Reading substitutions in a minibinder against acyl-CoA thioesterase

The target is an acyl-CoA thioesterase from Hyphomicrobiales.

Target sequence: MSGGEGRVWTSEARLRFADLDGLGHVNSLSLAALVEDGRMRIILDMPMTPLSEFMLVSFSMQYLAPAGIEPDVTVTTTLTRVGRSSFTLSHTLEQANTCLARAESVVVHVDKKARKSLPLSEEQLQFLQ

Starting binder sequence: MESSEEEARKIGAKFFESIGSEDPNGFEAIKFAAANGDDLSDDLNLTPEQKEIYEKFIEYLKQ

The predicted pose of the binder on its target:
């Protein structure tokens, strides 16, 4: 089965009138928000305790092509690395076979009461992989 | 008197600039990792120059 390396999540998102700037171009913050939504959906589905929290260590994004209002944007999120308490996601945004942007997220699992990182649990590792 | 926390924030700002990250929570996330002895340098895919800054950042966080 192909689930051993780099689990992939894919979703479709429709750009809205509110995503355009005053000149009618899709703004970069709206594209970044699509990436954030994809990342947050993964985190919200994660097996967690009430004390568990995930924090974004770093986020970078490269804007490669302008986006139009249609067709829908495909957001693809790929697990690229798993550490002891952390994982790395690679993101792509595509529209009509054009790569609009690429991004990377490094996320750490934390114990919010102890204010320190928390190793990923076996269940969390199984979910991510 | 200037605290170790203030020195860590100065080096941290330099580090995040060097990797092009503007996430407002990145400093605290690395502080949490350092508190548990986790080294995130592999996850961050750092160049040798960025890793040198990162290591200084971690050292100030330990003070």
């Amino acid at each position: 089965m192909s689930g051993g390396e780099g689990r992939v999540w894919t979703s479709e998102a429709r750009l809205r009138f509110a995503d355009l700037d005053g000149l009618g171009h899709v703004n970069s913050l709206s594209l970044a928000a699509l990436v954030e939504d994809g990342r947050m959906r993964i985190i919200l589905d994660m097996p967690m305790t009430p004390l568990s929290e995930f924090m974004l260590v770093s986020f970078s994004m490269q804007y490669l092509a302008p986006a139009g209002i249609e067709p829908d944007v495909t957001v693809t999120t790929t697990l690229t690395r798993v550490g002891r308490s952390s994982f790395t996601l690679s993101h792509t945004l595509e529209q009509a076979n054009t790569c609009l942007a690429r991004a990377e997220s490094v996320v750490v699992h934390v114990d919010k009461k102890a204010r320190k990182s928390l190793p990923l649990s076996e269940e969390q590792l199984q979910f991510l992989q | 008197m200037e605290s170790s926390e203030e020195e860590a924030r100065k080096i941290g700002a330099k580090f995040f600039e060097s990797i092009g990250s503007e996430d407002p929570n990145g400093f605290e996330a690395i502080k949490f990792a350092a508190a548990n002895g986790d080294d995130l340098s592999d996850d961050l895919n750092l160049t040798p120059e960025q890793k040198e800054i990162y290591e200084k950042f971690i050292e100030y966080l330990k003070q």

All structures and changes in binding described here come from calculation, not from experiment.

The starting binder is the first template, the design a candidate must beat. How does p.Gly20Arg/p.Ser21Phe/p.Glu28Gly compare?

Prediction: It ranks far lower, with no reliable binding pose. In the template, loop residue Gly20 grazes target Phe59 and Ser60, Ser21 rests against target Ser58 and hydrogen-bonds to the Phe59 backbone, and Glu28 in helix 2 forms a salt bridge with target Arg115. Large side chains may crowd the loop, but no single substitution can be blamed.

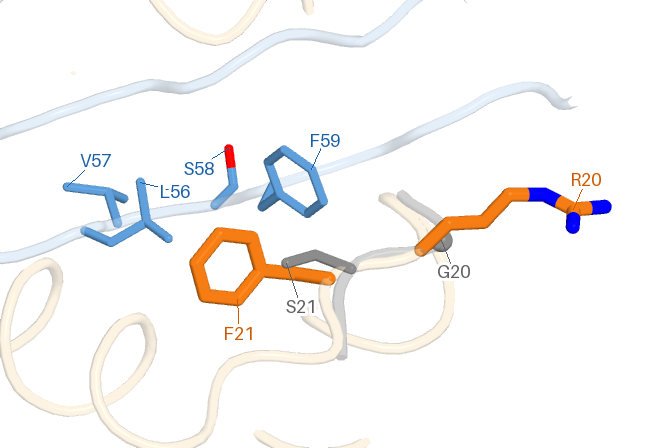
Substitutions p.Gly20Arg and p.Ser21Phe overlaid on the template pose near target Leu56 to Phe59, with old side chains gray, new ones orange and target residues blue. The close-ups each come from a single predicted structure, whose polar contacts are dashed; some don't hold up in repeat predictions, and the text doesn't count them.

What does p.Asp43Asn do in the loop after helix 2?

Prediction: The calculation favors it, and it becomes the template. Asp43 has a salt bridge to target Arg81 and a hydrogen bond to Ser86. Asn43 gives up the salt bridge but hydrogen-bonds to target Ser86, Thr88 and the Arg81 backbone, while binder Asn45 settles against Arg81. The wider hydrogen bonding seems to outweigh the lost charge pair.

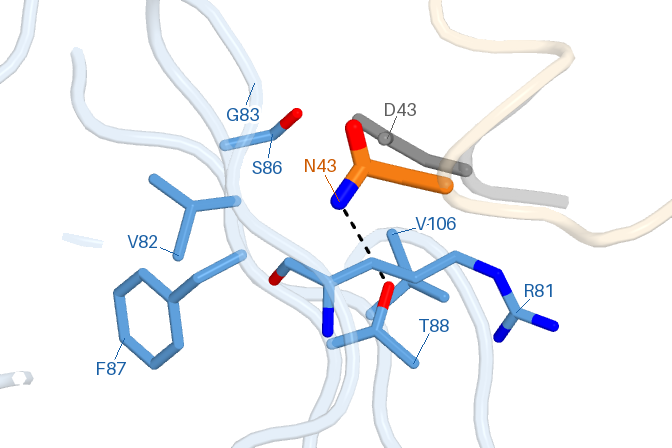
Substitution p.Asp43Asn with target Arg81, Ser86 and Thr88.

How does p.Ile30Ala, in helix 2, fare?

Prediction: It ranks lower and is set aside. Ile30 lies against target Val57, whereas alanine makes no lasting contact. The shorter side chain probably leaves this hydrophobic strand residue less well covered.

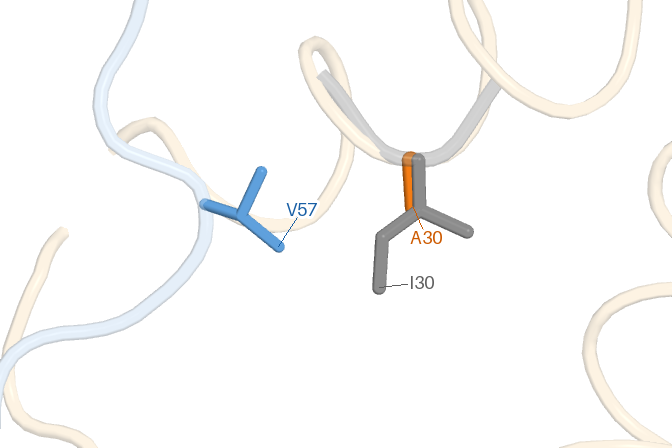
Substitution p.Ile30Ala beside target Val57.

What follows from p.Gly26Val, earlier in the same helix?

Prediction: It is strongly disfavored, and no dependable pose emerges. Gly26 only brushes target Leu56 and Val57. Having no side chain may let the helix approach the strand more closely than a branched valine allows.

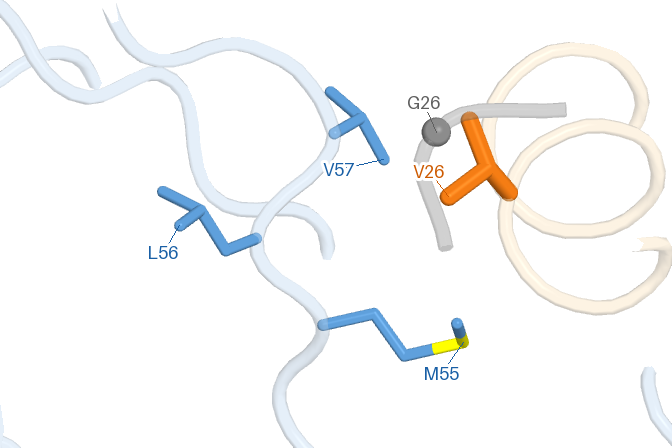
Substitution p.Gly26Val near target Met55, Leu56 and Val57.

Where does p.Glu28Gln rank?

Prediction: It is tolerated, ranking about level with the template, which stays. Glutamine retains the glutamate's contact with target Met55 but loses the salt bridge to Arg115. That charge pair apparently contributes little.

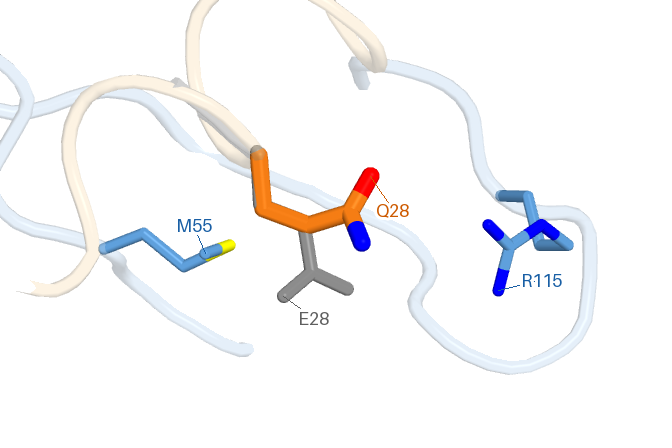
Substitution p.Glu28Gln with target Met55 and Arg115.

What is the effect of the loop substitution p.Leu44Val?

Prediction: It is predicted to be very damaging and gives no trustworthy pose. Leu44 nestles against Val106 on a target strand. Valine is also hydrophobic, but it is shorter and branches nearer the backbone, so it may fit that surface less well.

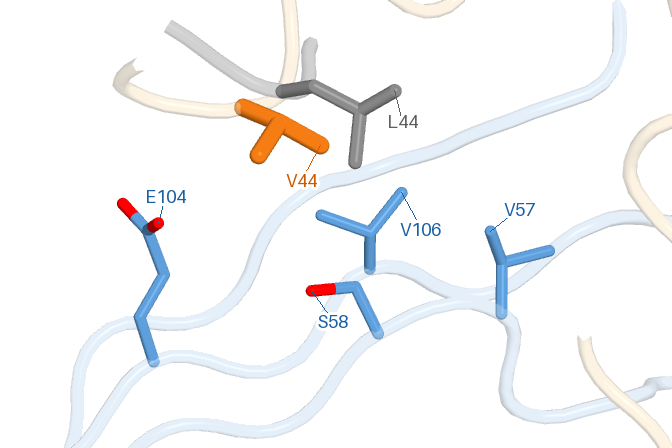
Substitution p.Leu44Val near target Val57, Ser58, Glu104 and Val106.

How does the calculation treat p.Ala33Arg in helix 2?

Prediction: The candidate ranks far lower and cannot be placed on the target with confidence. Ala33 makes only glancing contact with target Ser117. A long, charged arginine probably finds too little room there.

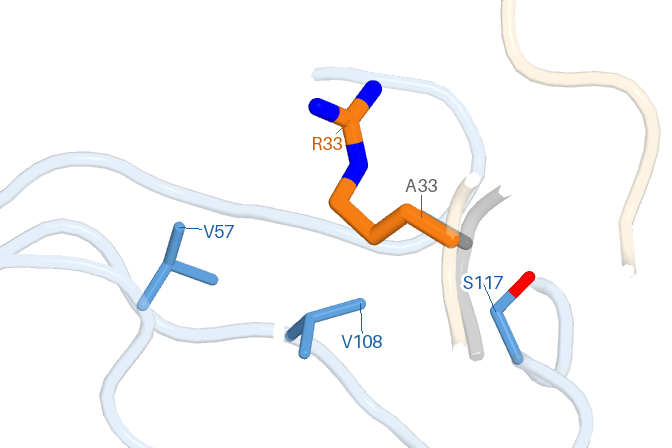
Substitution p.Ala33Arg overlaid on the template pose near target Val57, Val108 and Ser117.

What happens with p.Ile30Asn?

Prediction: The calculation disfavors it heavily. Asparagine only skims target Val57, where isoleucine sits firmly, and binder Asn45 loses its contact with target Arg81. Together with the alanine result, this suggests that position 30 needs both bulk and nonpolar character.

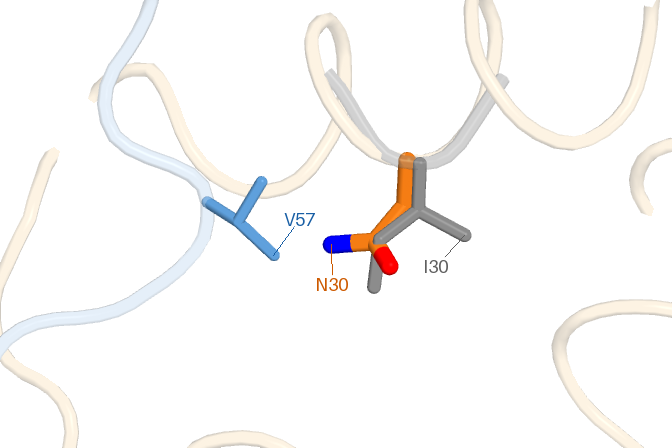
Substitution p.Ile30Asn beside target Val57.

How does p.Gly26Ala/p.Asn43Asp/p.Ile58Leu compare with the template?

Prediction: It ranks much lower. Ala26 now presses against target Val57. Asp43 touches target Arg81 and still bonds to Ser86, but lacks the asparagine's bonds to Thr88 and the Arg81 backbone. Binder position 58, in helix 3, has no stable target contact with either residue. Binder Glu28 and Asn45 also lose their hold on target Met55 and Arg81, respectively. Undoing the earlier gain at 43 probably contributes, though the effects cannot be separated.

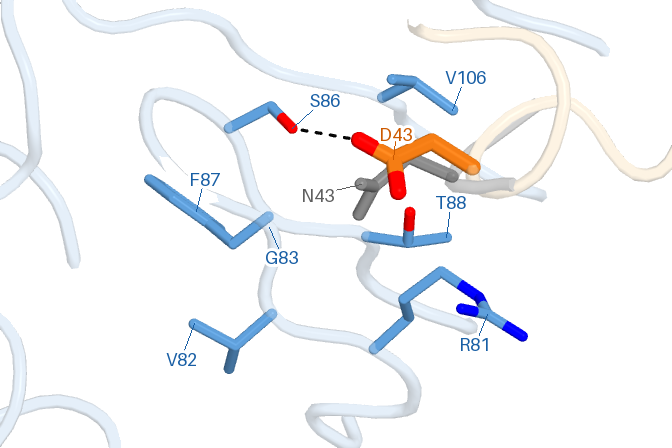
Substitution p.Asn43Asp with target Arg81, Ser86 and Thr88.

What comes of p.Asp38Leu, in the loop after helix 2?

Prediction: It is severely damaging in the calculation, leaving the pose uncertain. Asp38 forms a salt bridge with target Arg84 and hydrogen-bonds to Ser85 and Ser117. Leucine is similar in shape, but its side chain can supply none of these polar interactions.

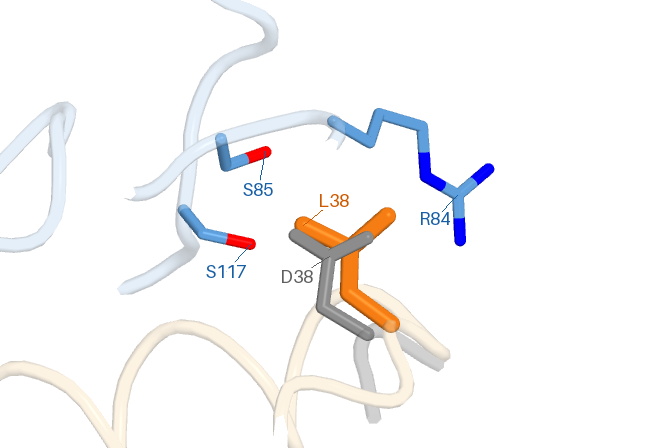
Substitution p.Asp38Leu overlaid on the template pose near target Arg84, Ser85 and Ser117.

How is p.Ala29Gln, in helix 2, expected to perform?

Prediction: It falls far below the template, without a convincing pose. The methyl group of Ala29 tucks against target Met55 and Val57. Glutamine is likely too long and too polar for this close hydrophobic contact.

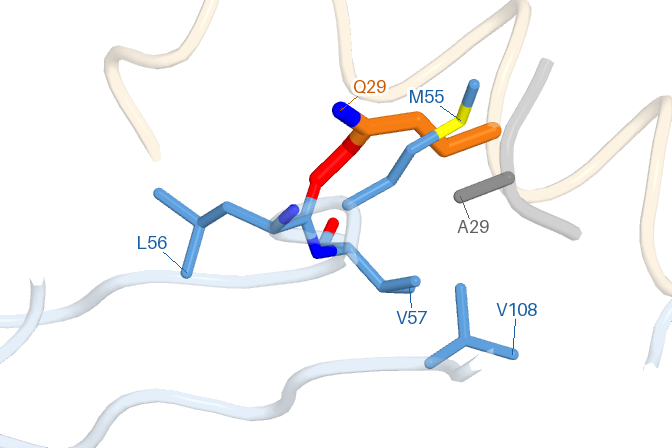
Substitution p.Ala29Gln among target Met55, Leu56, Val57 and Val108.

Where does p.Ser21Val/p.Asn25Tyr/p.Phe32Met rank?

Prediction: It ranks far lower, and no reliable pose is found. Valine removes the hydroxyl of Ser21 near target Phe59, and tyrosine enlarges a loop residue that only brushes target Met55 and Leu56. In helix 2, Phe32 lies among target Met55, Val110, Lys112, Arg115 and Lys116, with a backbone hydrogen bond to Ser117. Flexible methionine may fill this site less well than a ring, but that substitution is not tested alone.

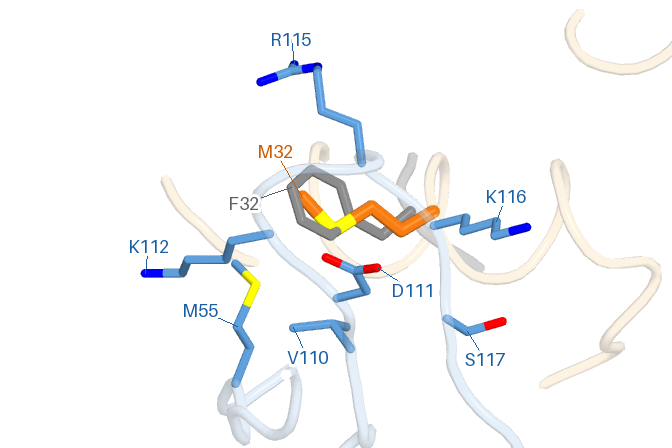
Substitution p.Phe32Met among target Met55, Val110, Lys112, Arg115, Lys116 and Ser117.

What does p.Asp23Gln/p.Ala33Ser/p.Leu44Val do?

Prediction: The combination is strongly disfavored. In the loop, Gln23 extends the aspartate's contact with target Leu56 along the strand to Phe59. Ser33 grazes target Val108 and Ser117, and Val44 still meets target Val106. Binder Asn25 gains contact with target Met55 as Glu28 loses it, and binder Asn43 loses its packing against target Ser86 and a hydrogen bond to Thr88. Val44 is a plausible cause, since it is damaging by itself.

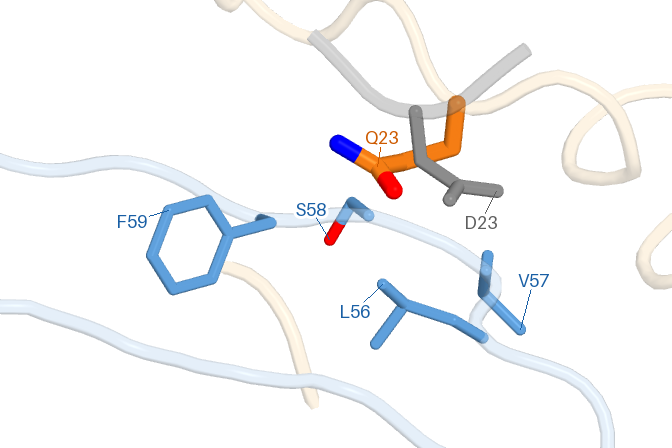
Substitution p.Asp23Gln along target Leu56 to Phe59.

How does p.Phe16His/p.Ile19Glu/p.Ser21Ala fare?

Prediction: It ranks much lower, with no settled pose. In helix 1, Phe16 lightly touches target Val57, and Ile19 lightly touches Ser58 and Ser60. Making both polar could disturb the binder's own packing, while Ala21 lacks the serine hydroxyl near target Phe59. Their separate contributions are unknown.

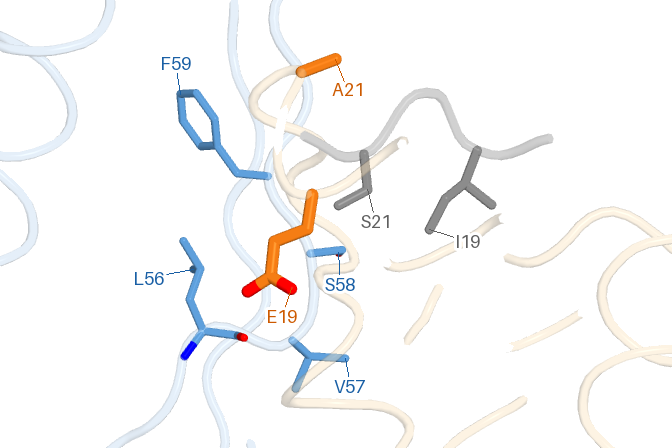
Substitutions p.Ile19Glu and p.Ser21Ala overlaid on the template pose near target Leu56 to Phe59.

What is the effect of p.Asp38Ala?

Prediction: It is predicted to be highly damaging, and the pose becomes unreliable. Alanine cannot reproduce the aspartate's bonds to target Arg84, Ser85 and Ser117. Since both small and large nonpolar residues are disfavored here, the missing carboxylate is a likelier explanation than crowding.

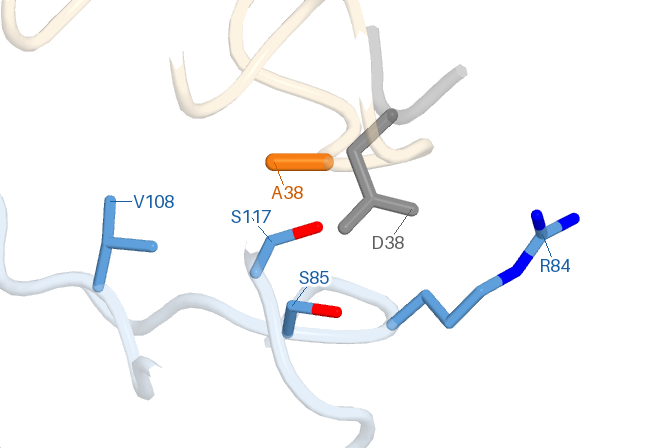
Substitution p.Asp38Ala near target Arg84, Ser85, Val108 and Ser117.

How does p.Asp23Ser compare?

Prediction: It ranks higher and is carried forward as the template. Asp23 simply leans on target Leu56. Serine keeps that contact, reaches target Ser58 and hydrogen-bonds to the Leu56 backbone. A small hydroxyl side chain seems well suited to the exposed backbone of this strand.

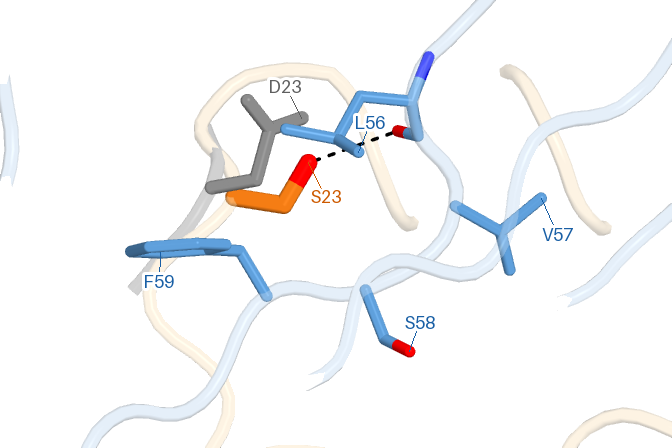
Substitution p.Asp23Ser along target Leu56 to Phe59.

What follows from p.Glu22Ala, next door in the loop?

Prediction: The calculation disfavors it, so Glu22 stays. Both residues make the same backbone-to-backbone hydrogen bond with target Phe59, so the local contacts do not explain the drop. Farther away, binder Asn43 loses a bond it makes in this template to the backbone of target Gly83.

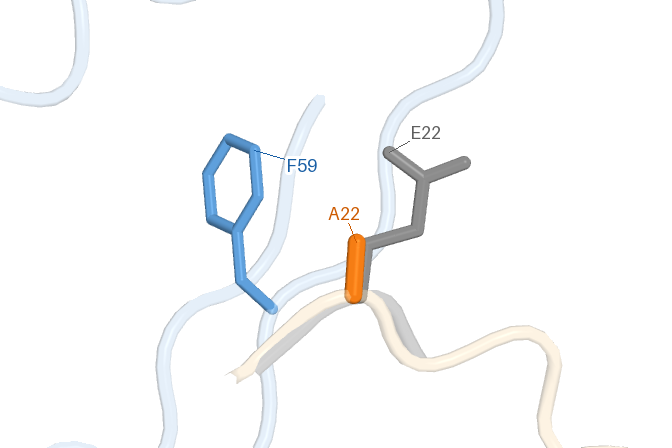
Substitution p.Glu22Ala beside target Phe59.

Where does p.Glu7Lys/p.Glu28Asp/p.Asn43Glu rank?

Prediction: It is predicted to be advantageous, and all three substitutions enter the template. Position 7, in helix 1, has no lasting target contact before or after. Asp28 loses the salt bridge to target Arg115 and only skims Met55. Glu43 keeps hydrogen bonds to target Ser86 and the Gly83 backbone, and its own backbone still bonds to Thr88. Its side chain loses the bond to Thr88 but adds packing against Val82 and Gly83. Longer reach may help, although no candidate isolates it. Evidently an acidic residue is acceptable at 43.

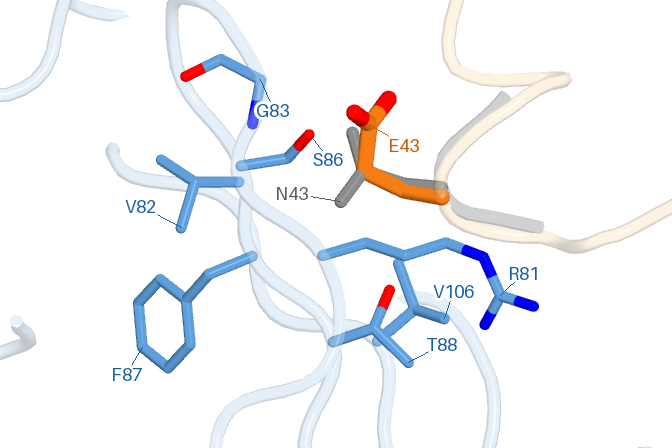
Substitution p.Asn43Glu with target Val82, Gly83, Ser86 and Thr88.

How does the calculation treat p.Ser21Asp?

Prediction: It ranks far lower and is not kept. Like serine, aspartate touches target Ser58 and bonds to the Phe59 backbone, so these contacts do not account for the result. Elsewhere, binder Ala35 gains contact with target Lys116, while binder Glu43 loses its packing against target Gly83 and its bond to Ser86. A larger, charged residue at 21 may shift how the whole binder sits.

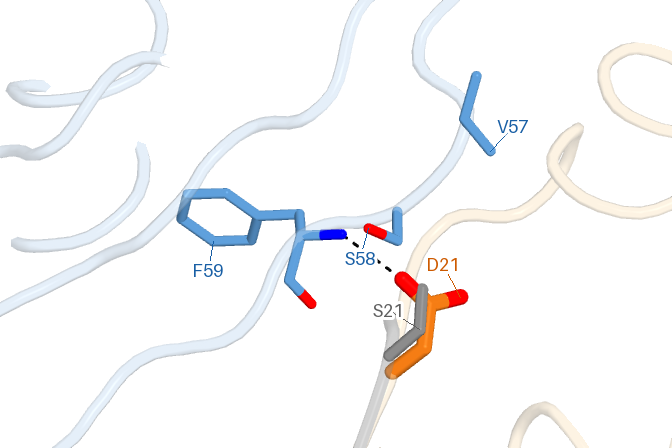
Substitution p.Ser21Asp near target Val57, Ser58 and Phe59.

The best design overall carries p.Glu7Lys/p.Asp23Ser/p.Glu28Asp/p.Asp43Glu relative to the start. It ranks far higher than the starting binder, and its interface is modelled with confidence.

Final binder sequence: MESSEEKARKIGAKFFESIGSESPNGFDAIKFAAANGDDLSDELNLTPEQKEIYEKFIEYLKQ

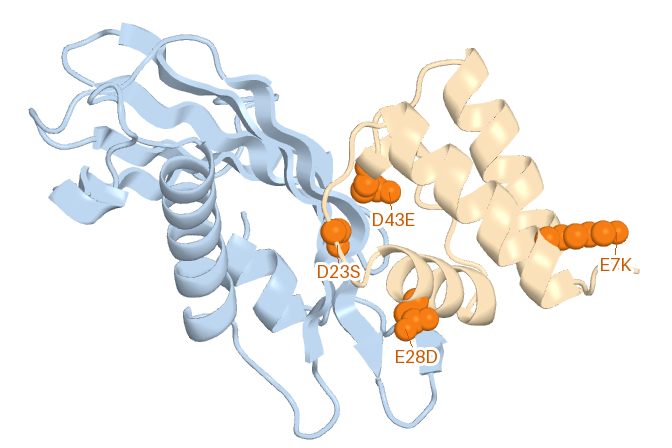
The final complex, with the target pale blue, the binder pale orange and side chains that differ from the start as orange spheres.

What, then, does this target want from a binder?

Along the target strand from Met55 to Phe59, the predictions favor small hydroxyl side chains at binder positions 21 and 23, which hydrogen-bond to the target backbone. Glu22 is preferred over alanine, for reasons that remain unclear. Helix 2 does best with Gly26, Ala29 and Ala33 kept small and a bulky hydrophobic Ile30 against target Val57. Binder Phe32 fills the site around target Met55 and Val110, though its importance is inferred mainly from its contacts.

Around target Arg81 to Thr88, the predictions favor a carboxylate at binder position 38 for target Arg84, Ser85 and nearby Ser117. Position 43 suits a polar residue that engages target Ser86, Thr88 and the adjoining backbone, as asparagine and glutamate do. Binder Leu44 supplies the hydrophobic contact with target Val106.

Salt bridges from binder 28 to target Arg115 and from binder 43 to target Arg81 appear dispensable. The predictions argue against bulk at binder 26, 29 and 33, aspartate at 21, small or polar residues at 30, nonpolar residues at 38, and shortening Leu44 to valine.